# Variants of a minibinder against CtsR

The target is the transcriptional repressor CtsR from Bacillota.

Target sequence: MSVMSNLANNIESYLKRLLDASPNAAIIIQRKELAARFQCVPSQINYVLSTRFTSERGFVVESRRGGGGYLQIRRIDLDRAKVSRLLEILREMPGESFSAQDADDFISRLMEARLVTRREGLLMKAVTVHDRGDGELFQSLRTLMLTRMLEVLLRES

Starting binder sequence: MFPELTGFEILQLYFTINYLEARIRSLEEDPDPDEEDRAELERFKRQYEEDNRNFEAQLAARRAR

Predicted structure:
Amino acid sequence: MSVMSNLANNIESYLKRLLDASPNAAIIIQRKELAARFQCVPSQINYVLSTRFTSERGFVVESRRGGGGYLQIRRIDLDRAKVSRLLEILREMPGESFSAQDADDFISRLMEARLVTRREGLLMKAVTVHDRGDGELFQSLRTLMLTRMLEVLLRES
Amino acid sequence: MFPELTGFEILQLYFTINYLEARIRSLEEDPDPDEEDRAELERFKRQYEEDNRNFEAQLAARRAR
């Protein structure tokens, strides 16, 4: 359990560093080369891709050709100006609400798209995701808090 | 004309548009595309254009209010 967890973290970090260094936010890598680098088997690579590089977390992963083929991984970018326009829409519709899971996914996408820093995103999650309840009042408060924090963060950064 | 979407649905539509753009770029950058890949690329481009038209129509309708 802990060995797979450490391995998964190391593979995730490596792939994200490669994505960060890529000018088009995409990489092409052979699965066998990745497995050899981490001295692991392809199923362990598939585990990391299916749990850490999902579309919900802002990635597209394509696997071409059978066994030992190559992987194409791309980060989904978000346009800063359009996110700001969407936040204006949310402010104009009182009663719109995010579940805790929606907030977690949304903040994660902003972090992966580099629209907020890691520190900013973790703070936002601490306030909006870990509340234990989805009562009517707190759902409305979550939406308000997200909107107000992002007004500051997206305007200034 | 497109049915009116809620604010949350417009946000989901925006995420779909960005997902489609990423899929399109990945297919365009594939070093060894086959006929199925090319057909898939054309389908995604068509959907991307339609979803963008919808998105912009939703925003325009909201500004007109």
């Amino acid at each position: 359990m802990s060995v797979m967890s450490n391995l998964a973290n190391n593979i995730e970090s490596y792939l994200k560093r490669l994505l960060d260094a890529s000018p088009n936010a995409a990489i092409i890598i052979q699965r066998k080369e990745l497995a050899a680098r981490f001295q692991c088997v392809p199923s362990q690579i598939n585990y990391v891709l299916s749990t850490r590089f999902t579309s919900e977390r802002g990635f597209v992963v394509e696997s071409r050709r059978g066994g030992g083929g190559y992987l194409q991984i791309r980060r989904i970018d978000l346009d800063r100006a359009k996110v700001s326009r969407l936040l204006e829409i949310l402010r104009e519709m009182p009663g719109e609400s995010f579940s805790a899971q929606d907030a977690d996914d949304f903040i994660s996408r902003l972090m992966e798209a580099r629209l907020v820093t890691r520190r900013e995103g973790l703070l936002m999650k601490a306030v909006t995701v870990h509340d234990r309840g989805d009562g009517e009042l707190f759902q409305s408060l979550r939406t308000l808090m997200l909107t107000r924090m992002l007004e500051v963060l997206l305007r200034e950064s | 004309m497109f049915p009116e979407l809620t604010g949350f649905e417009i946000l989901q539509l925006y995420f779909t548009i960005n997902y489609l753009e990423a899929r399109i770029r990945s297919l365009e950058e594939d070093p060894d595309p086959d006929e199925e890949d090319r057909a898939e690329l054309e389908r995604f481009k068509r959907q991307y254009e339609e979803d963008n038209r919808n998105f912009e129509a939703q925003l325009a309708a909201r500004r007109a209010r």

All structures and binding effects here are computed predictions, and experiments might show something different.

## p.Ala22Trp

Binder Ala22, in the first helix, only grazes target Val60, Arg74 and Ile76. What happens with tryptophan in its place?

The mutation is predicted to be harmful, so the starting binder remains the parent, the best design so far. The variant has no reliable bound structure, perhaps because the indole ring needs more room than the site offers.

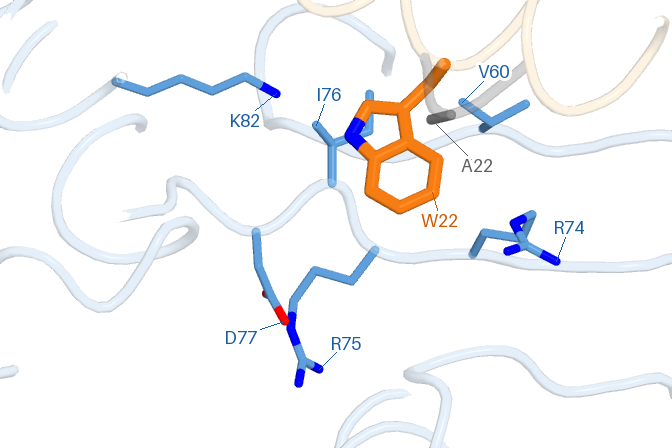
The p.Ala22Trp site, with the old side chain gray, the new one orange, and target residues including Val60, Arg74 and Ile76 blue. The close-ups each come from a single predicted structure, whose polar contacts are dashed; the text follows the consensus of the predictions, so the two can differ.

## p.Ser26His

Binder Ser26 hydrogen-bonds to target Arg74 and, through its backbone, to Gln72. How does histidine compare?

It is predicted to be harmless, and the parent stays. His26 rests against target Glu62 and Gln72, hydrogen-bonding to the latter. Binder Asp37 gains a salt bridge to target Arg65 while binder Ile10 and Asp30 lose contacts, so the changes may cancel.

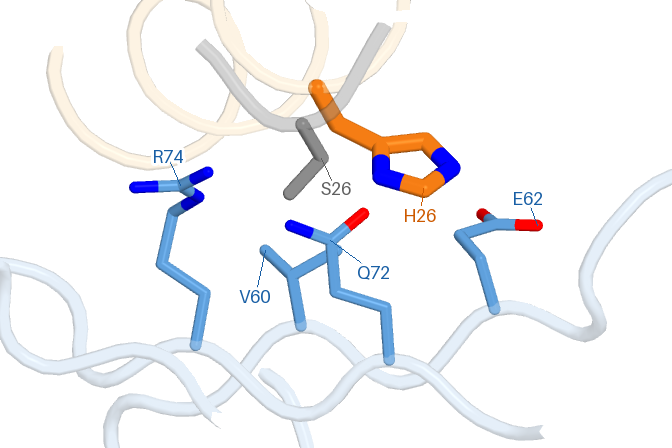
The p.Ser26His site beside target Glu62, Gln72 and Arg74.

## p.Ser26Trp

What if the same serine, with its bonds to target Gln72 and Arg74, becomes tryptophan?

This variant comes out behind in the prediction and is dropped. Its placement on the target is uncertain; a site that accepts histidine may be too tight for the larger double ring.

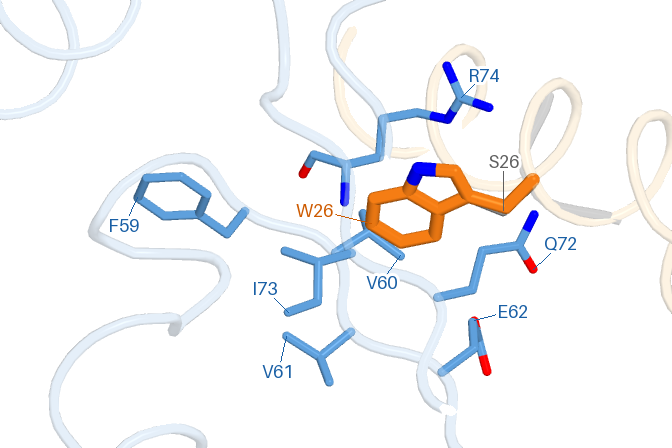
The p.Ser26Trp variant laid onto the parent's pose, near target Glu62, Gln72 and Arg74.

## p.Leu59Met

In the binder's second helix, Leu59 lies against target Ile89. How does methionine fare there?

The mutation is predicted to be helpful and enters the parent. Met59 touches target Glu88 as well as Ile89, probably because its flexible, unbranched chain reaches farther. The gain comes although binder Asp30 and Asp37 lose bonds to target Tyr70 and Arg64, respectively.

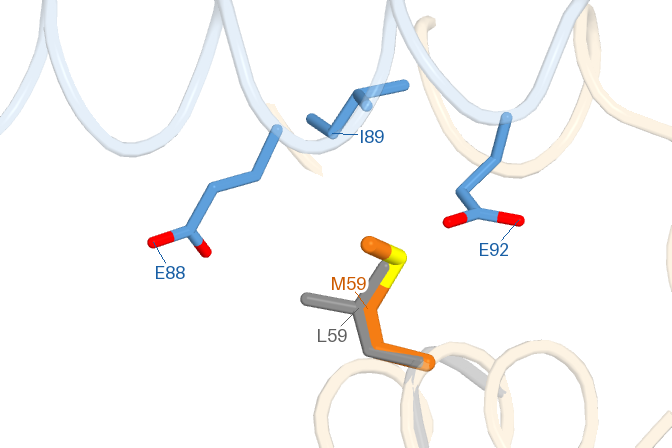
The p.Leu59Met site with target Glu88, Ile89 and Glu92, the old binder laid onto the new pose.

## p.Gly7Asn

The backbone of binder Gly7 hydrogen-bonds to target Glu96. What does adding an asparagine side chain do?

It is predicted to be very harmful, and glycine stays. No dependable binding arrangement emerges. A side chain here may hinder the close approach of the backbone.

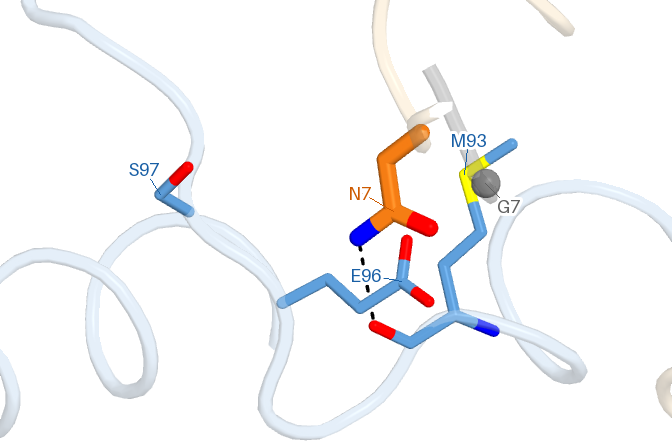
The p.Gly7Asn site near target Met93, Glu96 and Ser97.

## p.Tyr14Met

Binder Tyr14 nestles among target Lys82, Arg85, Leu86 and Ile89 and hydrogen-bonds to the Lys82 backbone. What follows from a swap to methionine?

The variant comes out far behind in the prediction and is set aside. Met14 touches only Lys82, without the hydrogen bond. Tyrosine's broad ring and hydroxyl apparently matter more than the contacts that binder Phe15 and Ala22 pick up.

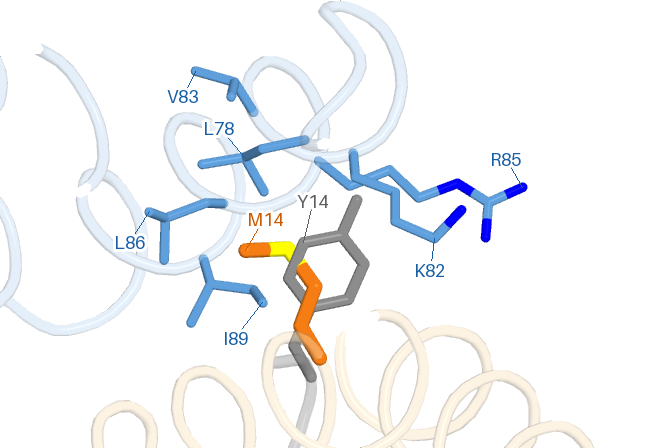
The p.Tyr14Met site among target Lys82, Arg85, Leu86 and Ile89.

## p.Tyr19Gln

Binder Tyr19 covers target Ser55, Val60 and Ile76. How does glutamine do on this patch?

Glutamine is predicted to be harmful, so tyrosine remains. Gln19 hydrogen-bonds to target Ser55 but no longer meets Val60 or Ile76. The polar bond seems a poor exchange for covering those nonpolar side chains.

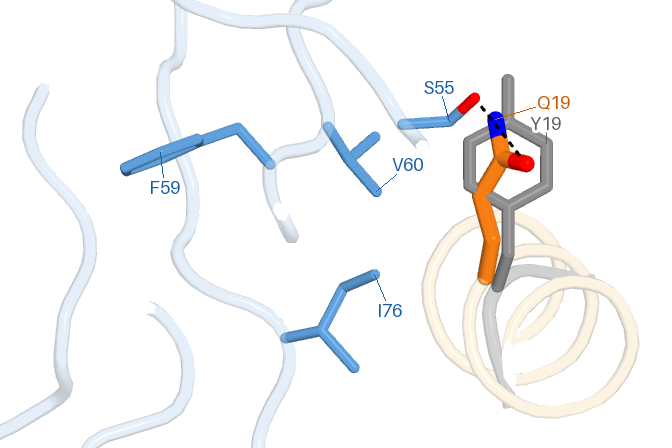
The p.Tyr19Gln site facing target Ser55, Val60 and Ile76.

## p.Glu56Gln

Binder Glu56 forms a salt bridge with target Arg85. What is the effect of glutamine, similar in shape but neutral?

In the prediction it comes out far behind, leaving the parent unchanged. The variant cannot be placed reliably on the target. Since size hardly changes, the lost negative charge is the likely cause.

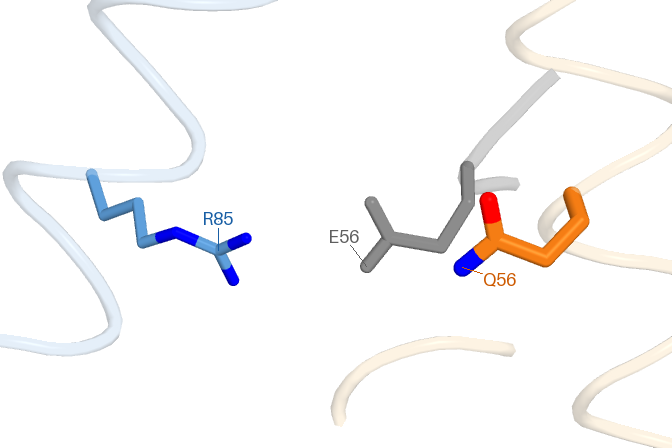
The p.Glu56Gln site opposite target Arg85.

## p.Phe55Leu

Binder Phe55 leans on target Arg85 and Ile89. Where does a variant with the smaller leucine rank?

It comes out ahead in the prediction and becomes the parent. Leu55 keeps only the Ile89 contact, and binder Met59 leaves target Glu88. However, binder Leu11 now reaches target Leu90 and Met93, and binder Asp37 pairs with target Arg65. Removing the ring may let the helices settle more snugly.

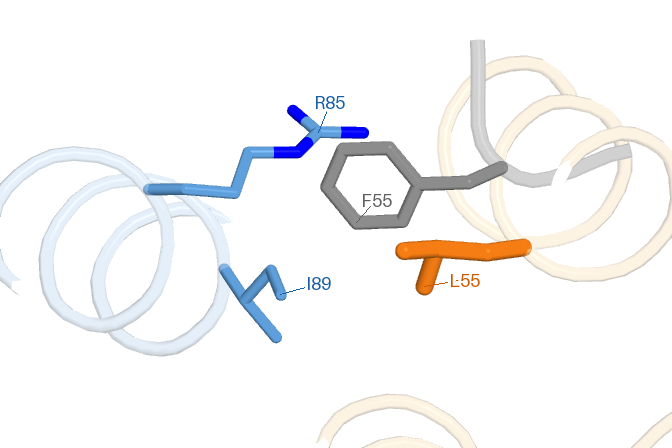
The p.Phe55Leu site beside target Arg85 and Ile89.

## p.Phe8Tyr, p.Ile10Val and p.Leu11Ile

Binder Phe8 touches target Phe98 and Asp102, binder Ile10 brushes target Ile89, and binder Leu11 meets target Leu90, Met93, Phe98 and Phe106. What if they become tyrosine, valine and isoleucine, respectively?

Together the mutations are predicted to be helpful, and all are carried forward. Tyr8 adds contacts with target Asp105 and Phe106, including a hydrogen bond to the Phe106 backbone. Val10 meets target Met93, and Ile11 trades target Phe98 for Leu86. Both the new hydroxyl and the rearranged packing may contribute, but no single mutation can be credited.

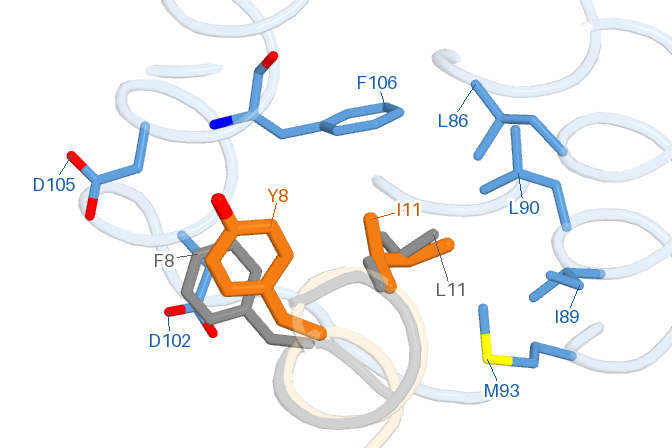
The p.Leu11Ile and p.Phe8Tyr sites with target Leu86, Leu90, Met93, Asp105 and Phe106.

## p.Gly7Tyr

Binder Gly7 still makes its backbone hydrogen bond to target Glu96. How does tyrosine fare here?

The variant comes out behind in the prediction and is not kept. Tyr7 spreads over target Met93, Glu96, Phe98 and Thr143, but the backbone bond disappears and binder Ile11 loses target Met93. Close approach seems to be worth more than added surface.

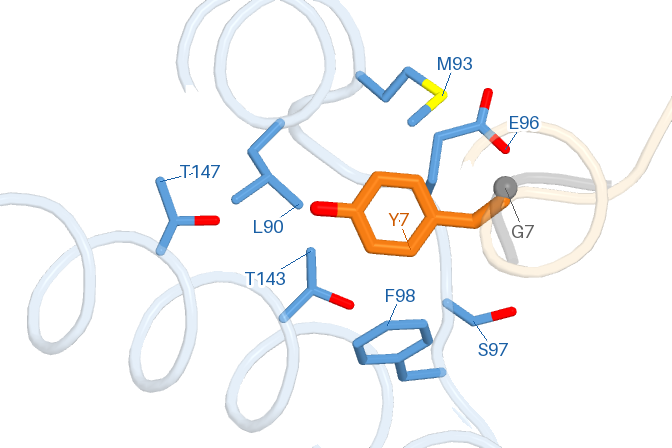
The p.Gly7Tyr site among target Met93, Glu96, Phe98 and Thr143.

## p.Tyr8Phe, p.Phe15Trp and p.Arg62Phe

Binder Tyr8 contacts target Phe98, Asp102, Asp105 and Phe106, binder Phe15 lies on target Phe106 and Arg109, and binder Arg62 pairs with target Glu96. What do phenylalanine at 8 and 62 and tryptophan at 15 do together?

The combination is predicted to be harmful, and the parent stands. Phe8 only skims the target, without the hydrogen bond to Phe106. Trp15 meets target Leu86 and Phe106, while Phe62 exchanges the salt bridge for contact with target Met93. Binder Gly7 also loses its backbone bond. These polar losses may explain the result, though the mutations' effects cannot be separated.

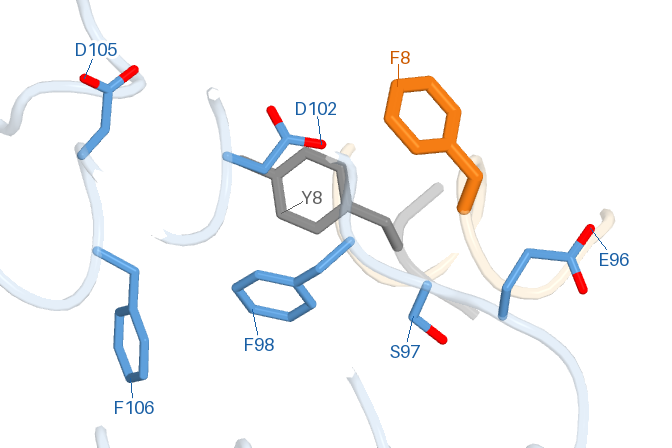
The p.Tyr8Phe site near target Phe98, Asp102, Asp105 and Phe106.

## p.Glu56Asp

What happens when binder Glu56, the salt-bridge partner of target Arg85, is shortened to aspartate?

The shortening is predicted to be harmless, though the parent keeps glutamate. Asp56 preserves the bridge, and binder Arg63 gains one with target Glu88. Set beside the glutamine variant, this suggests that charge matters more than length.

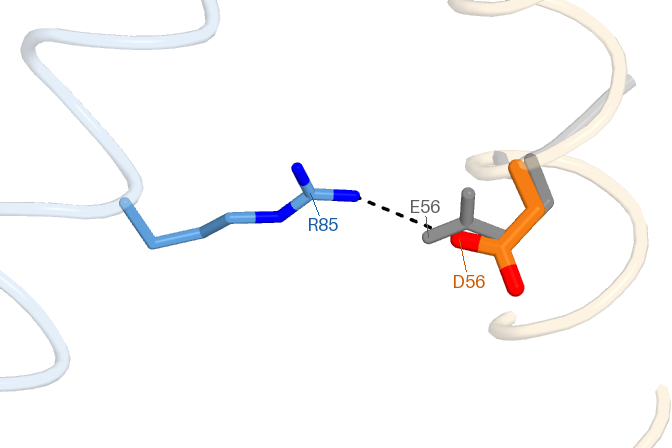
The p.Glu56Asp site opposite target Arg85.

## p.Glu56Trp, p.Arg63His and p.Arg65Met

Binder Glu56, Arg63 and Arg65 form salt bridges with target Arg85, Glu92 and Glu96, respectively, although Arg63 also lies near the like-charged Arg85. How do tryptophan, histidine and methionine compare in their places?

This variant comes out far behind in the prediction and is discarded. Trp56 and Met65 find no lasting partner, His63 scarcely reaches Glu92, and binder Tyr8 loses its hydrogen bond. Losing the charge pairs is the likely reason, with each mutation's share unknown.

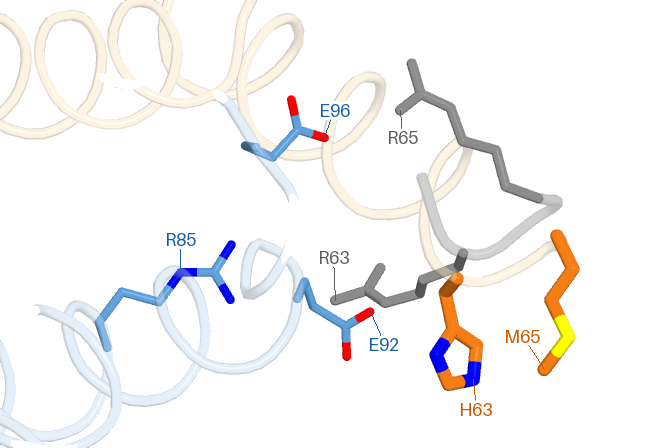
The p.Arg63His and p.Arg65Met sites with target Arg85, Glu92 and Glu96.

## p.Tyr8Ile

Binder Tyr8 spans target Phe98, Asp102, Asp105 and Phe106, bonding to the backbone of the last. What does isoleucine do here?

The mutation is predicted to be harmful, so tyrosine is retained. Ile8 touches only Phe98 and Asp102. This isolated change suggests that tyrosine's reach, its hydroxyl or both are useful.

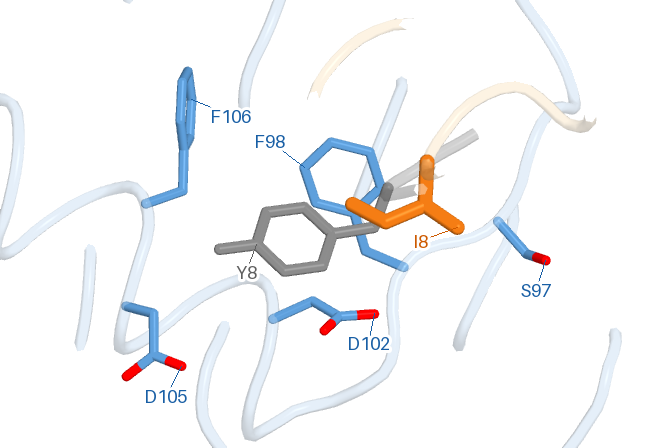
The p.Tyr8Ile site beside target Phe98, Asp102, Asp105 and Phe106.

## p.Leu55Asp

Binder Leu55 sits against target Ile89, close to target Arg85. How does a negatively charged aspartate fare?

It is predicted to be very harmful, and leucine stays. Asp55 forms a salt bridge with Arg85 but gives up Ile89, and binder Tyr8 and Arg63 lose some packing. The bridge probably cannot repay the cost of putting a charge beside a nonpolar surface.

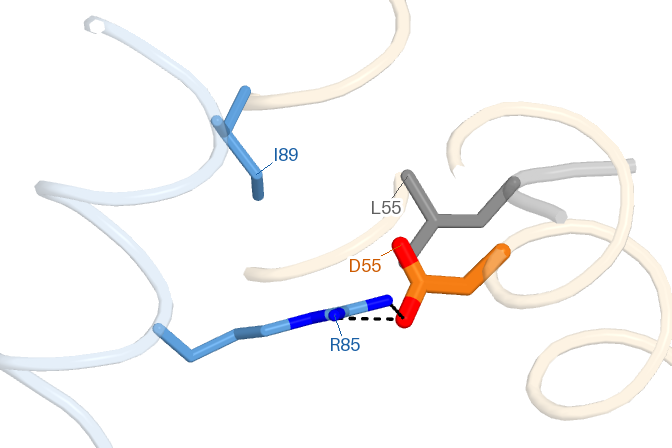
The p.Leu55Asp site with target Arg85 and Ile89.

## The resulting design and what CtsR wants from a binder

The best design carries p.Phe8Tyr, p.Ile10Val, p.Leu11Ile, p.Phe55Leu and p.Leu59Met. It comes out far ahead of the starting binder in the prediction, with a confidently modelled interface.

Final binder sequence: MFPELTGYEVIQLYFTINYLEARIRSLEEDPDPDEEDRAELERFKRQYEEDNRNLEAQMAARRAR

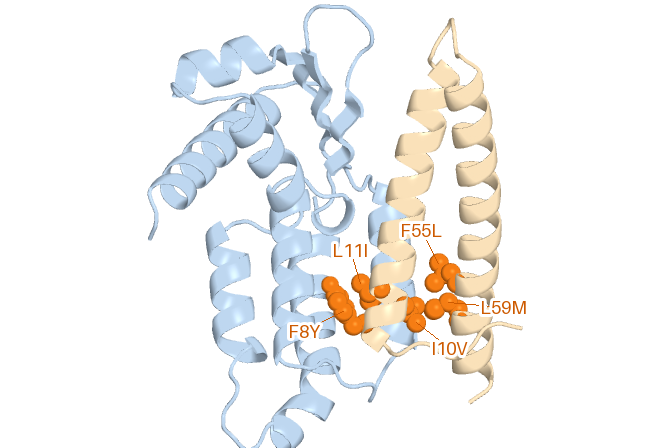
The whole final complex, with the target pale blue, the binder pale orange, and side chains that differ from the start as orange spheres.

The predictions favor a first helix that covers the target's nonpolar surface. Aliphatic Val10 and Ile11 on the binder together meet target Leu86, Leu90, Met93 and Phe106. Binder positions 8, 14 and 19 favor tyrosine, which offers broad packing and, at 8 and 14, hydrogen bonds to the target backbone. Binder Phe15 adds aromatic contact, though it is never varied alone, and position 7 does best as glycine.

On the binder's second helix, the predictions favor leucine at 55 and methionine at 59 against target Ile89, and either acidic residue at 56 opposite target Arg85. Binder arginines at 62, 63 and 65 pair with target Glu92 and Glu96, although their value is tested only in combinations.

The changes to avoid, by these predictions, are tryptophan at binder positions 22 or 26, asparagine or tyrosine at 7, nonaromatic replacements for the interface tyrosines, a neutral residue at 56, and a negative charge at 55.